Single substitutions in a minibinder designed against a Leucobacter protein

The target was an IrrE N-terminal-like domain-containing protein from Leucobacter, and the sequence may represent one domain of it.

Target sequence: MHRLDRYAQHLGVTVERTPDLDPRFPGDYSHRSRHVRVLDGMTQVKTRSVLAHELGHASYGDEPIQCPRAAERMERRADEWAAHFLIDTTEYRLAEQRYGENLEWLAHELGVLPRLVRAYRRTLRRVGGTVCVEPDPSSLIEHLCFDADP

Starting binder, 93 residues: GVNVAAYSDAEIEAILDDLVDDADLFAELYGEFDEDGEPSERARRRARELYEGARDHWRANRRSPEGRDLIAHFLQKFAELYPDEWEELARRR

The predicted pose of the binder on its target:
């Protein structure tokens, strides 16, 4: 059994494979029902990446949000969670030494979608910086919407 | 298991040629789709660049142990991730 299936069981989250999803949105998570759906018939790389992303939402208890900026941050957070679940730090360093920063070569080597490699690399910048602050789960800043950014 | 090291240089090059020739068929494996569920033009370009890059690297570096190892490892990873597609490529050899 894959690590993802065991983690879903640990969370009390049910997982369904279904042909009845829009391919542009091949997974979803309902926090109300603790249920993940994943589009059937995808490759194992895509399936693993999509399932991990939805379990990221489950891990944070994510619910629908109407503010576009907050929704984007929620999606990035789910991708970052999935990237750390699926990508081993040692394997990433070896892959980068071998292939450089080529996103597609790295994704091929690590067996995940390129967007998860991108998400992983974003977290390395935060960890490698002089200030690394774990997000407070109760923070309200992600729920605020503003007309413009500076 | 699949042992890519068992293939000859000619077989490796033929497999890489097939991957490049069929790159659009593998664009679905890298996960960007348009509204109709078809691989996006960006996904198709990425697949071509990946497999052309692998073939170019092989042609430039197959005389060095490091170059040979990189491509052997690349193909072994492909076979692990996409076993049905690998079986079709291997059947041609």
């Amino acid at each position: 059994m894959h690590r993802l299936d065991r983690y879903a069981q640990h969370l009390g989250v049910t997982v369904e494979r279904t042909p009845d999803l829009d391919p542009r949105f091949p997974g979803d998570y309902s926090h109300r029902s603790r249920h993940v759906r994943v589009l059937d018939g995808m490759t194992q790389v895509k399936t693993r990446s999509v399932l991990a992303h939805e379990l990221g939402h489950a891990s944070y208890g994510d619910e629908p949000i109407q503010c576009p900026r907050a929704a984007e941050r929620m999606e990035r957070r789910a991708d970052e969670w999935a990237a750390h679940f699926l990508i081993d730090t040692t394997e990433y360093r070896l892959a980068e030494q071998r292939y450089g920063e080529n996103l597609e070569w790295l994704a091929h080597e690590l067996g995940v979608l390129p967007r998860l490699v991108r998400a992983y690399r974003r977290t390395l910048r935060r960890v490698g910086g002089t200030v690394c602050v774990e997000p407070d789960p109760s923070s309200l800043i992600e729920h605020l919407c503003f007309d413009a950014d500076p | 298991g699949v042992n890519v090291a068992a293939y000859s240089d000619a077989e490796i090059e033929a497999i890489l040629d097939d991957l490049v020739d069929d790159a659009d068929l593998f664009a679905e494996l890298y996960g960007e789709f348009d509204e109709d569920g078809e691989p996006s033009e960006r996904a198709r370009r990425r697949a071509r660049e990946l497999y052309e890059g692998a073939r170019d690297h092989w042609r430039a570096n197959r005389r060095s142990p490091e170059g040979r190892d990189l491509i052997a490892h690349f193909l072994q990873k492909f076979a692990e991730l996409y076993p049905d597609e690998w079986e079709e490529l291997a059947r041609r050899r």

All structures and binding outcomes described here are computed predictions, with no experimental measurement behind them.

(1) E35M left predicted binding essentially unchanged from the starting design. In a binder loop, E35 had only grazed target R24, and methionine made similarly marginal contact with target F25 and R115. Elsewhere, binder E32 gained a salt bridge to target R118 and binder F33 met target R115, while binder L70 lost target R98. Position 35 appeared too peripheral for this exchange to matter, and the starting design was retained.

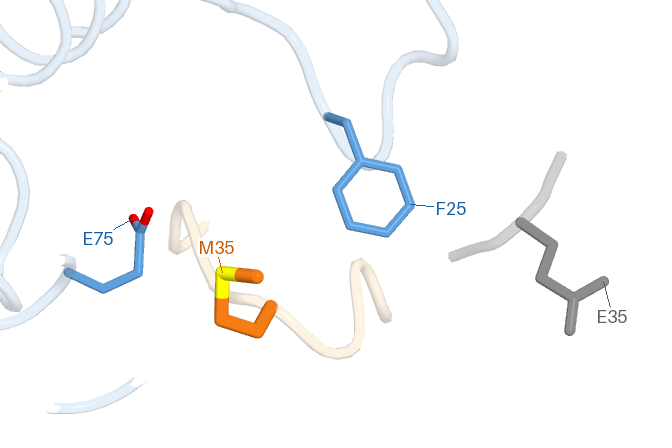
E35M near target F25 and E75, with the old binder overlaid on the new pose, the old side chain in gray, the new one in orange and target residues in blue. These views use one predicted model apiece and draw its polar contacts as dashes; the text counts only contacts that most of the models share.

(2) L70F was disfavored by the calculation. On binder helix 3, leucine had rested against target R98, Y99 and W105; phenylalanine kept the aromatic neighbors but lost R98. The backbone hydrogen bonds from binder E80 and L81 to target Q44 also disappeared. A larger, rigid ring may have fitted this site less well and displaced the far end of the helix. L70 was kept.

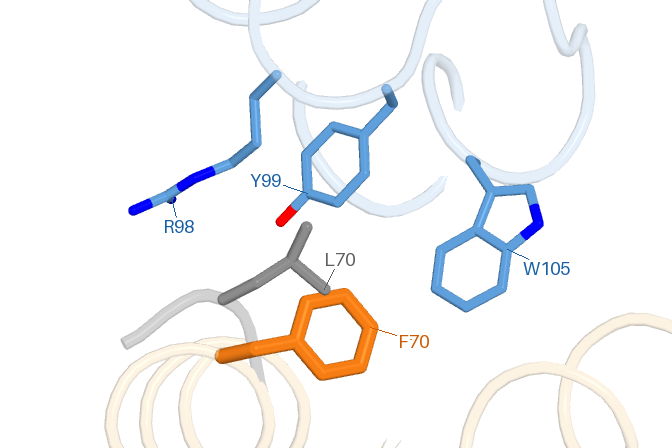
L70F with target R98, Y99 and W105.

(3) With F78L, predicted binding was reduced relative to the starting design. Both side chains lay against target H108 from binder helix 3, and the variant even added contacts from binder E28 to target T43 and from binder I71 to target W105. These changes did not account for the decline, although a flat ring may suit the H108 imidazole better than a branched aliphatic group does. The substitution was dropped.

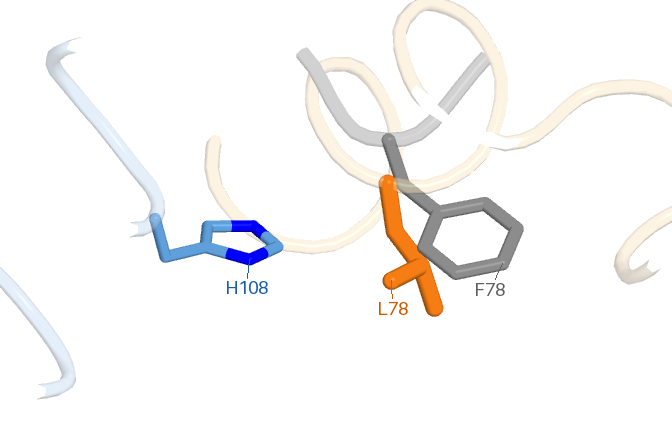
F78L beside target H108.

(4) L81N came out ahead in the prediction. At the end of binder helix 3, leucine had contacted target V45 and G111 and made a backbone hydrogen bond to target Q44. Asparagine retained only V45 among these, but formed a hydrogen bond to the backbone of target H108. A short amide can satisfy an exposed main-chain group as leucine cannot, which plausibly outweighed the losses. This variant became the best design so far.

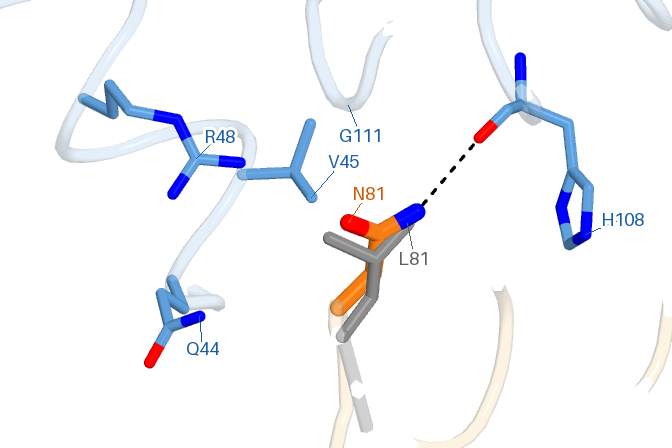
L81N among target Q44, V45, R48, H108 and G111.

(5) F74Y, made on the L81N design, sharply reduced predicted binding. Like phenylalanine, tyrosine on binder helix 3 sat against target W105 and H108 and kept a backbone hydrogen bond to H108. Binder N81 gained a backbone hydrogen bond to target Q44, but binder K77 lost its bond to the backbone of target E109. These modest changes hardly explained so large a drop; the hydroxyl may have been crowded or buried without a partner. F74 was retained.

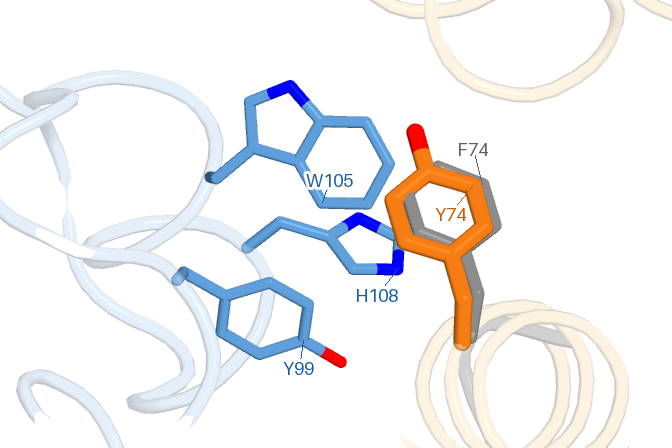
F74Y with target Y99, W105 and H108.

(6) The calculation disfavored F74L relative to the L81N design. Leucine still reached target W105 and H108, but the backbone hydrogen bond to H108 was gone. Binder L50 also lost contact with target E104, and binder K77 lost its bond to the target E109 backbone. Together with the tyrosine result, this suggested a site matched to an unsubstituted phenyl ring, which leucine filled incompletely. The substitution was not kept.

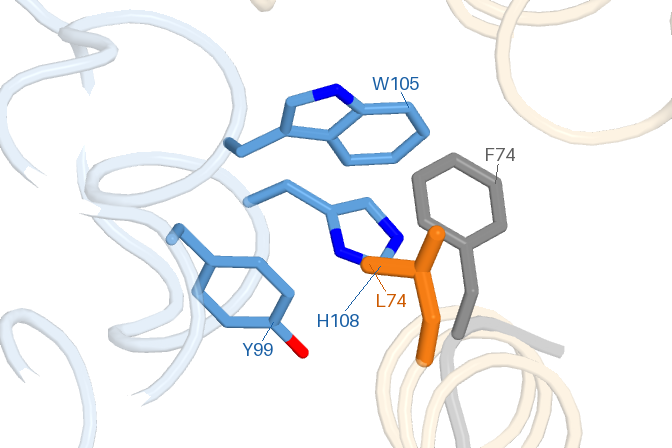
F74L with target Y99, W105 and H108.

(7) F78H improved predicted binding over the L81N design. Histidine lay against target H108, as phenylalanine had, and no contact was gained or lost to explain the result. One reading, consistent with the earlier leucine variant, was that this position benefits from a flat ring, with a smaller, more polar one fitting better. L81N+F78H became the best design so far.

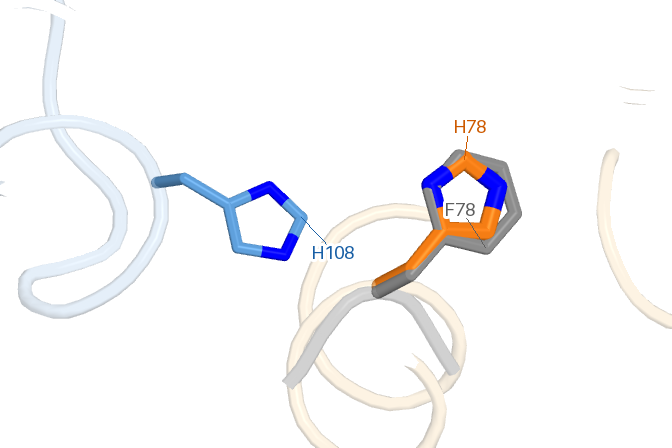
F78H beside target H108.

(8) N81F fell far behind the best design so far in the prediction. Phenylalanine kept target V45 and added target L110 and G111, but gave up the hydrogen bond to the target H108 backbone. Neighboring binder E80 also lost its backbone hydrogen bond to target Q44. With both leucine and phenylalanine behind asparagine, a compact polar group seemed to matter more here than extra hydrophobic surface. N81 stayed.

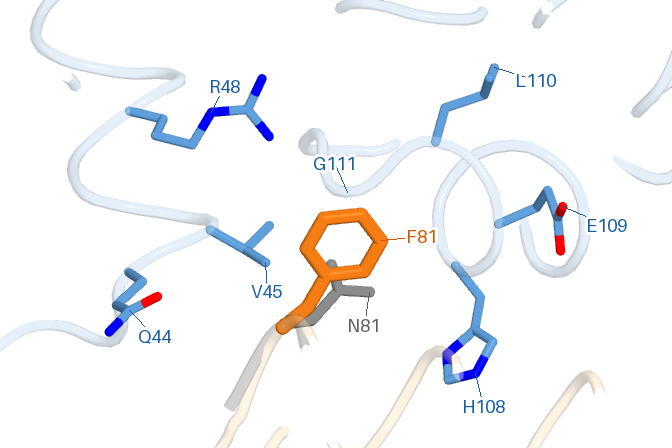
N81F among target Q44, V45, R48 and H108 through G111.

(9) F33Y was favored by the calculation over L81N+F78H. In that design, the binder's loop residue F33 rested on target P23 and R24. Tyrosine preserved this packing and added a hydrogen bond to target K46. Its hydroxyl probably supplied a polar partner for the lysine without disturbing the seating of the ring. L81N+F78H+F33Y was carried forward as the best design so far.

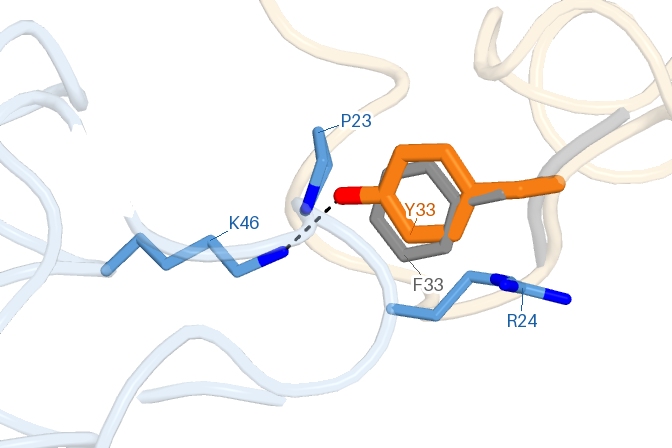
F33Y with target P23, R24 and K46, with the old binder overlaid on the new pose.

(10) L70Y came out behind in the prediction. In the best design so far, binder L70 contacted target Y99 and W105, and tyrosine did the same without gaining a hydrogen bond. Binder E28 lost contact with target M42, and binder N81 lost its backbone hydrogen bond to target Q44. As with phenylalanine, an aromatic ring here seemed to unsettle distant parts of the interface, perhaps through its bulk. Leucine was again retained.

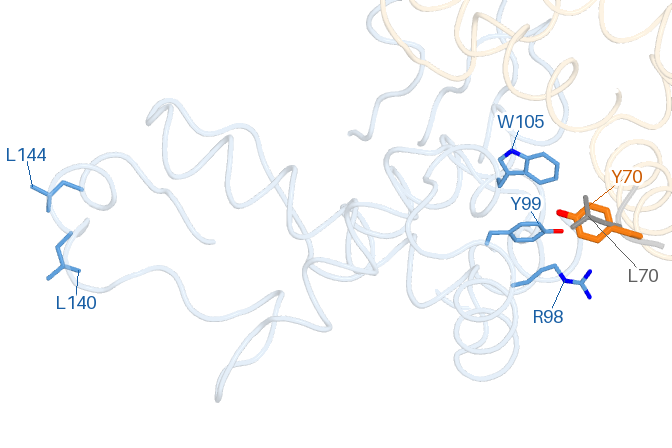
L70Y with target R98, Y99, W105, L140 and L144.

(11) Predicted binding was reduced by L50P relative to the best design so far. From binder helix 2, leucine had spanned target E104, W105 and H108, whereas proline reached only E104 and W105. Binder Y51 took up contact with H108, and binder E49 came close to the like-charged target E104. Proline is short and lacks the amide hydrogen a helix needs, so local distortion and charge repulsion may both have contributed. L50 was kept.

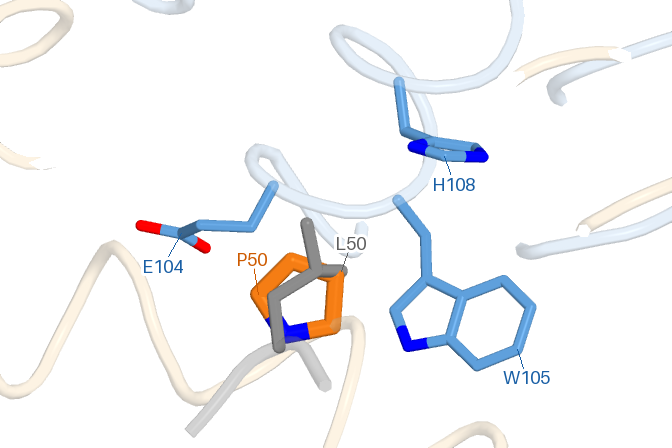
L50P with target E104, W105 and H108.

(12) N61L was strongly disfavored by the calculation. Neither residue at this position on binder helix 2 held a persistent contact with the target. Nevertheless, binder E28 lost its contact with target M42 and its backbone hydrogen bond to target K46, and binder N81 lost its backbone bond to target Q44. The effect was presumably indirect, perhaps because asparagine helped shape the end of the helix. The best design so far was unchanged.

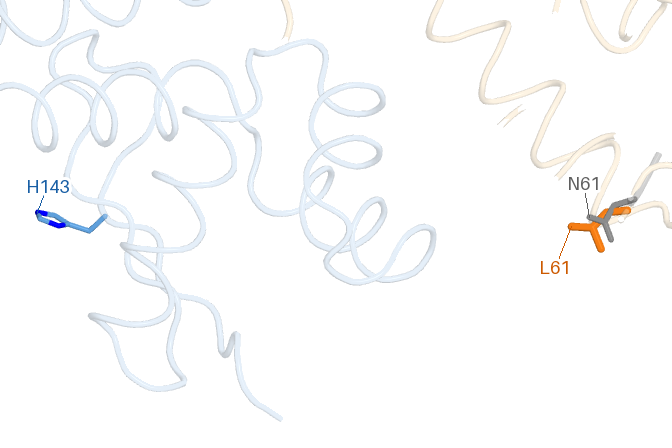
N61L with target H143.

(13) K77E caused a large reduction in predicted binding. On binder helix 3, lysine had lain along target E109 and hydrogen-bonded to its backbone. Glutamate lost these interactions and placed a negative charge near that acidic residue. Binder E28 also lost its contact with target M42 and its hydrogen bonds to target T43. Repulsion, combined with removal of a hydrogen-bond donor, was the likely cause, and K77 was retained.

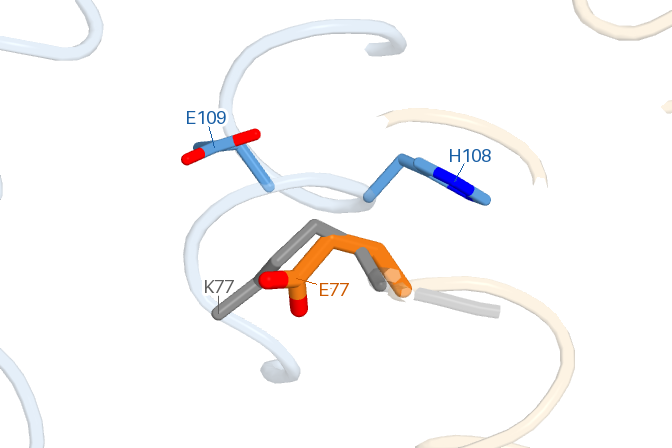
K77E with target H108 and E109.

(14) P83S placed the variant well behind the best design so far in the prediction. At the start of binder helix 4, proline had rested against target Q44, and serine instead formed side-chain and backbone hydrogen bonds to it. However, binder E80 lost its backbone bond to Q44, binder K77 its bond to the target E109 backbone, and binder E28 its contact with target M42. Proline's rigidity may have held the junction of helices 3 and 4 in register. It was kept.

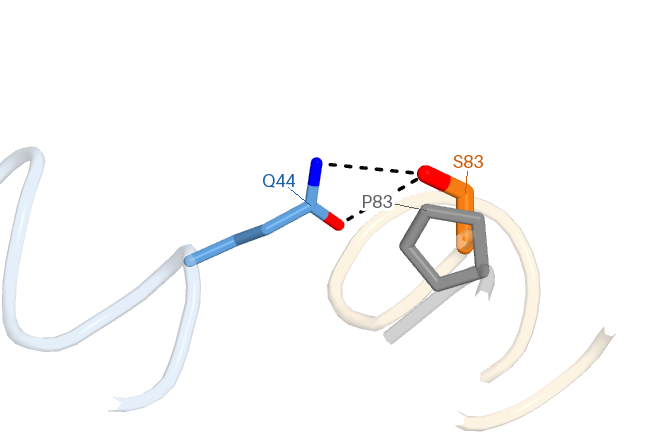
P83S beside target Q44.

(15) L29I made no appreciable difference to predicted binding. On binder helix 1, leucine had touched target V45 and L113; isoleucine kept L113 and traded V45 for target P114. The nonpolar patch apparently accepted either isomer. Binder N81 lost its backbone hydrogen bond to target Q44, suggesting that this loss alone need not be costly. The best design so far retained L29.

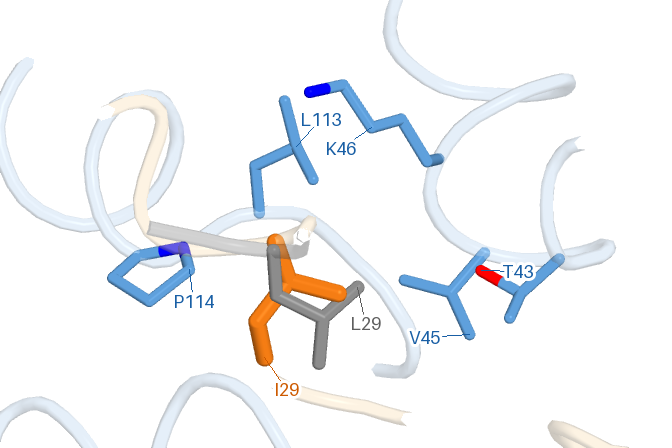
L29I among target T43, V45, K46, L113 and P114.

(16) Under Y82Q, predicted binding was greatly reduced. In the loop after binder helix 3, tyrosine had covered target T43 and V45, while glutamine reached only T43. Binder L29 gained contact with target K46, but hydrogen bonds involving backbone atoms were lost between binder E28 and target K46, binder K77 and target E109, and binder E80 and target Q44. The broad ring probably braced this region better than a flexible amide could. Y82 stayed.

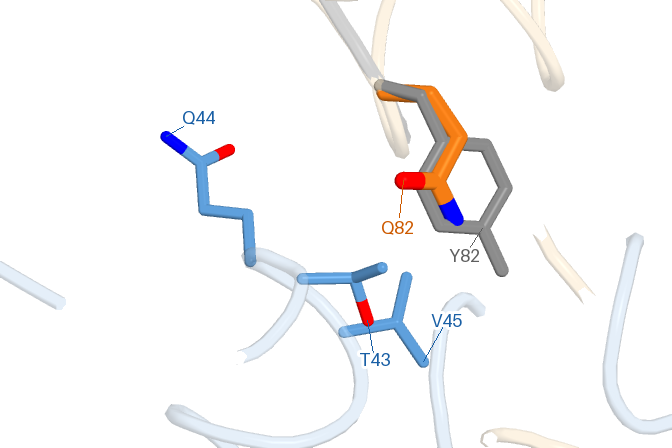
Y82Q with target T43, Q44 and V45.

(17) The calculation heavily disfavored F26V. On binder helix 1, phenylalanine had only brushed target T43, and valine made no lasting target contact. Larger changes appeared on binder helix 3, where K77 lost its bond to the target E109 backbone, H78 left target H108, and N81 lost its backbone bond to target Q44. F26 may therefore have supported the binder's own core, a role for which valine would be too small. The substitution was discarded.

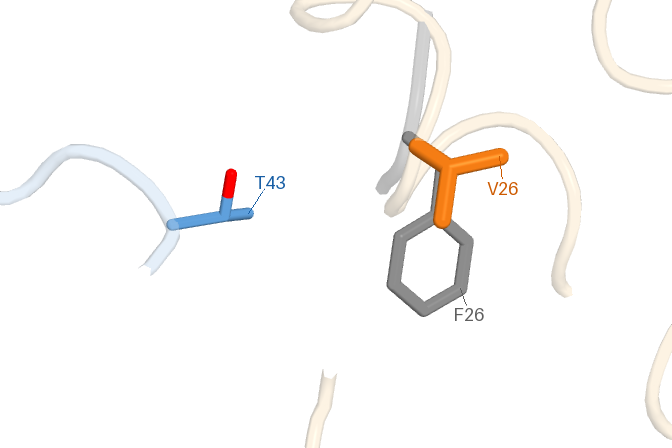
F26V near target T43.

The best design overall was L81N+F78H+F33Y, which came out far ahead of the starting design in the prediction and had a confidently modelled interface.

Final sequence: GVNVAAYSDAEIEAILDDLVDDADLFAELYGEYDEDGEPSERARRRARELYEGARDHWRANRRSPEGRDLIAHFLQKHAENYPDEWEELARRR

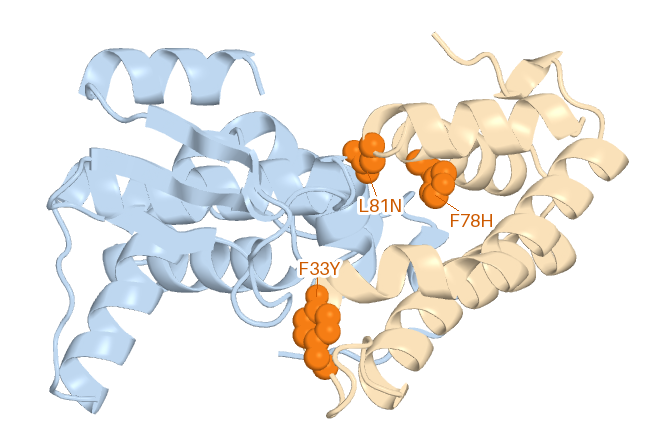
The final complex, with the target in pale blue, the binder in pale orange and the side chains that differ from the start as orange spheres.

Overall, the predictions favored a binder that covered target Y99, W105 and H108 with closely matched side chains: leucine at binder positions 50 and 70, phenylalanine at 74 and histidine at 78. Around this patch, they favored specific polar partners, with binder K77 and N81 bonding to the backbone of target E109 and H108, respectively, and binder Y33 bonding to target K46. The target stretch from M42 to K46 was also held by binder E28, the ring of Y82, the rigid P83 and an aliphatic residue at 29, either leucine or isoleucine. Binder R46 paired with target E104 and binder H73 with target E109, but these, like E28, were never varied.

The predictions argued against aromatic rings at binder position 70, tyrosine or leucine at 74, leucine at 78, hydrophobic bulk at 81, proline at 50 and a negative charge facing target E109. They also favored preserving binder F26 and N61, which made little or no target contact but may have maintained the shape that the interface required.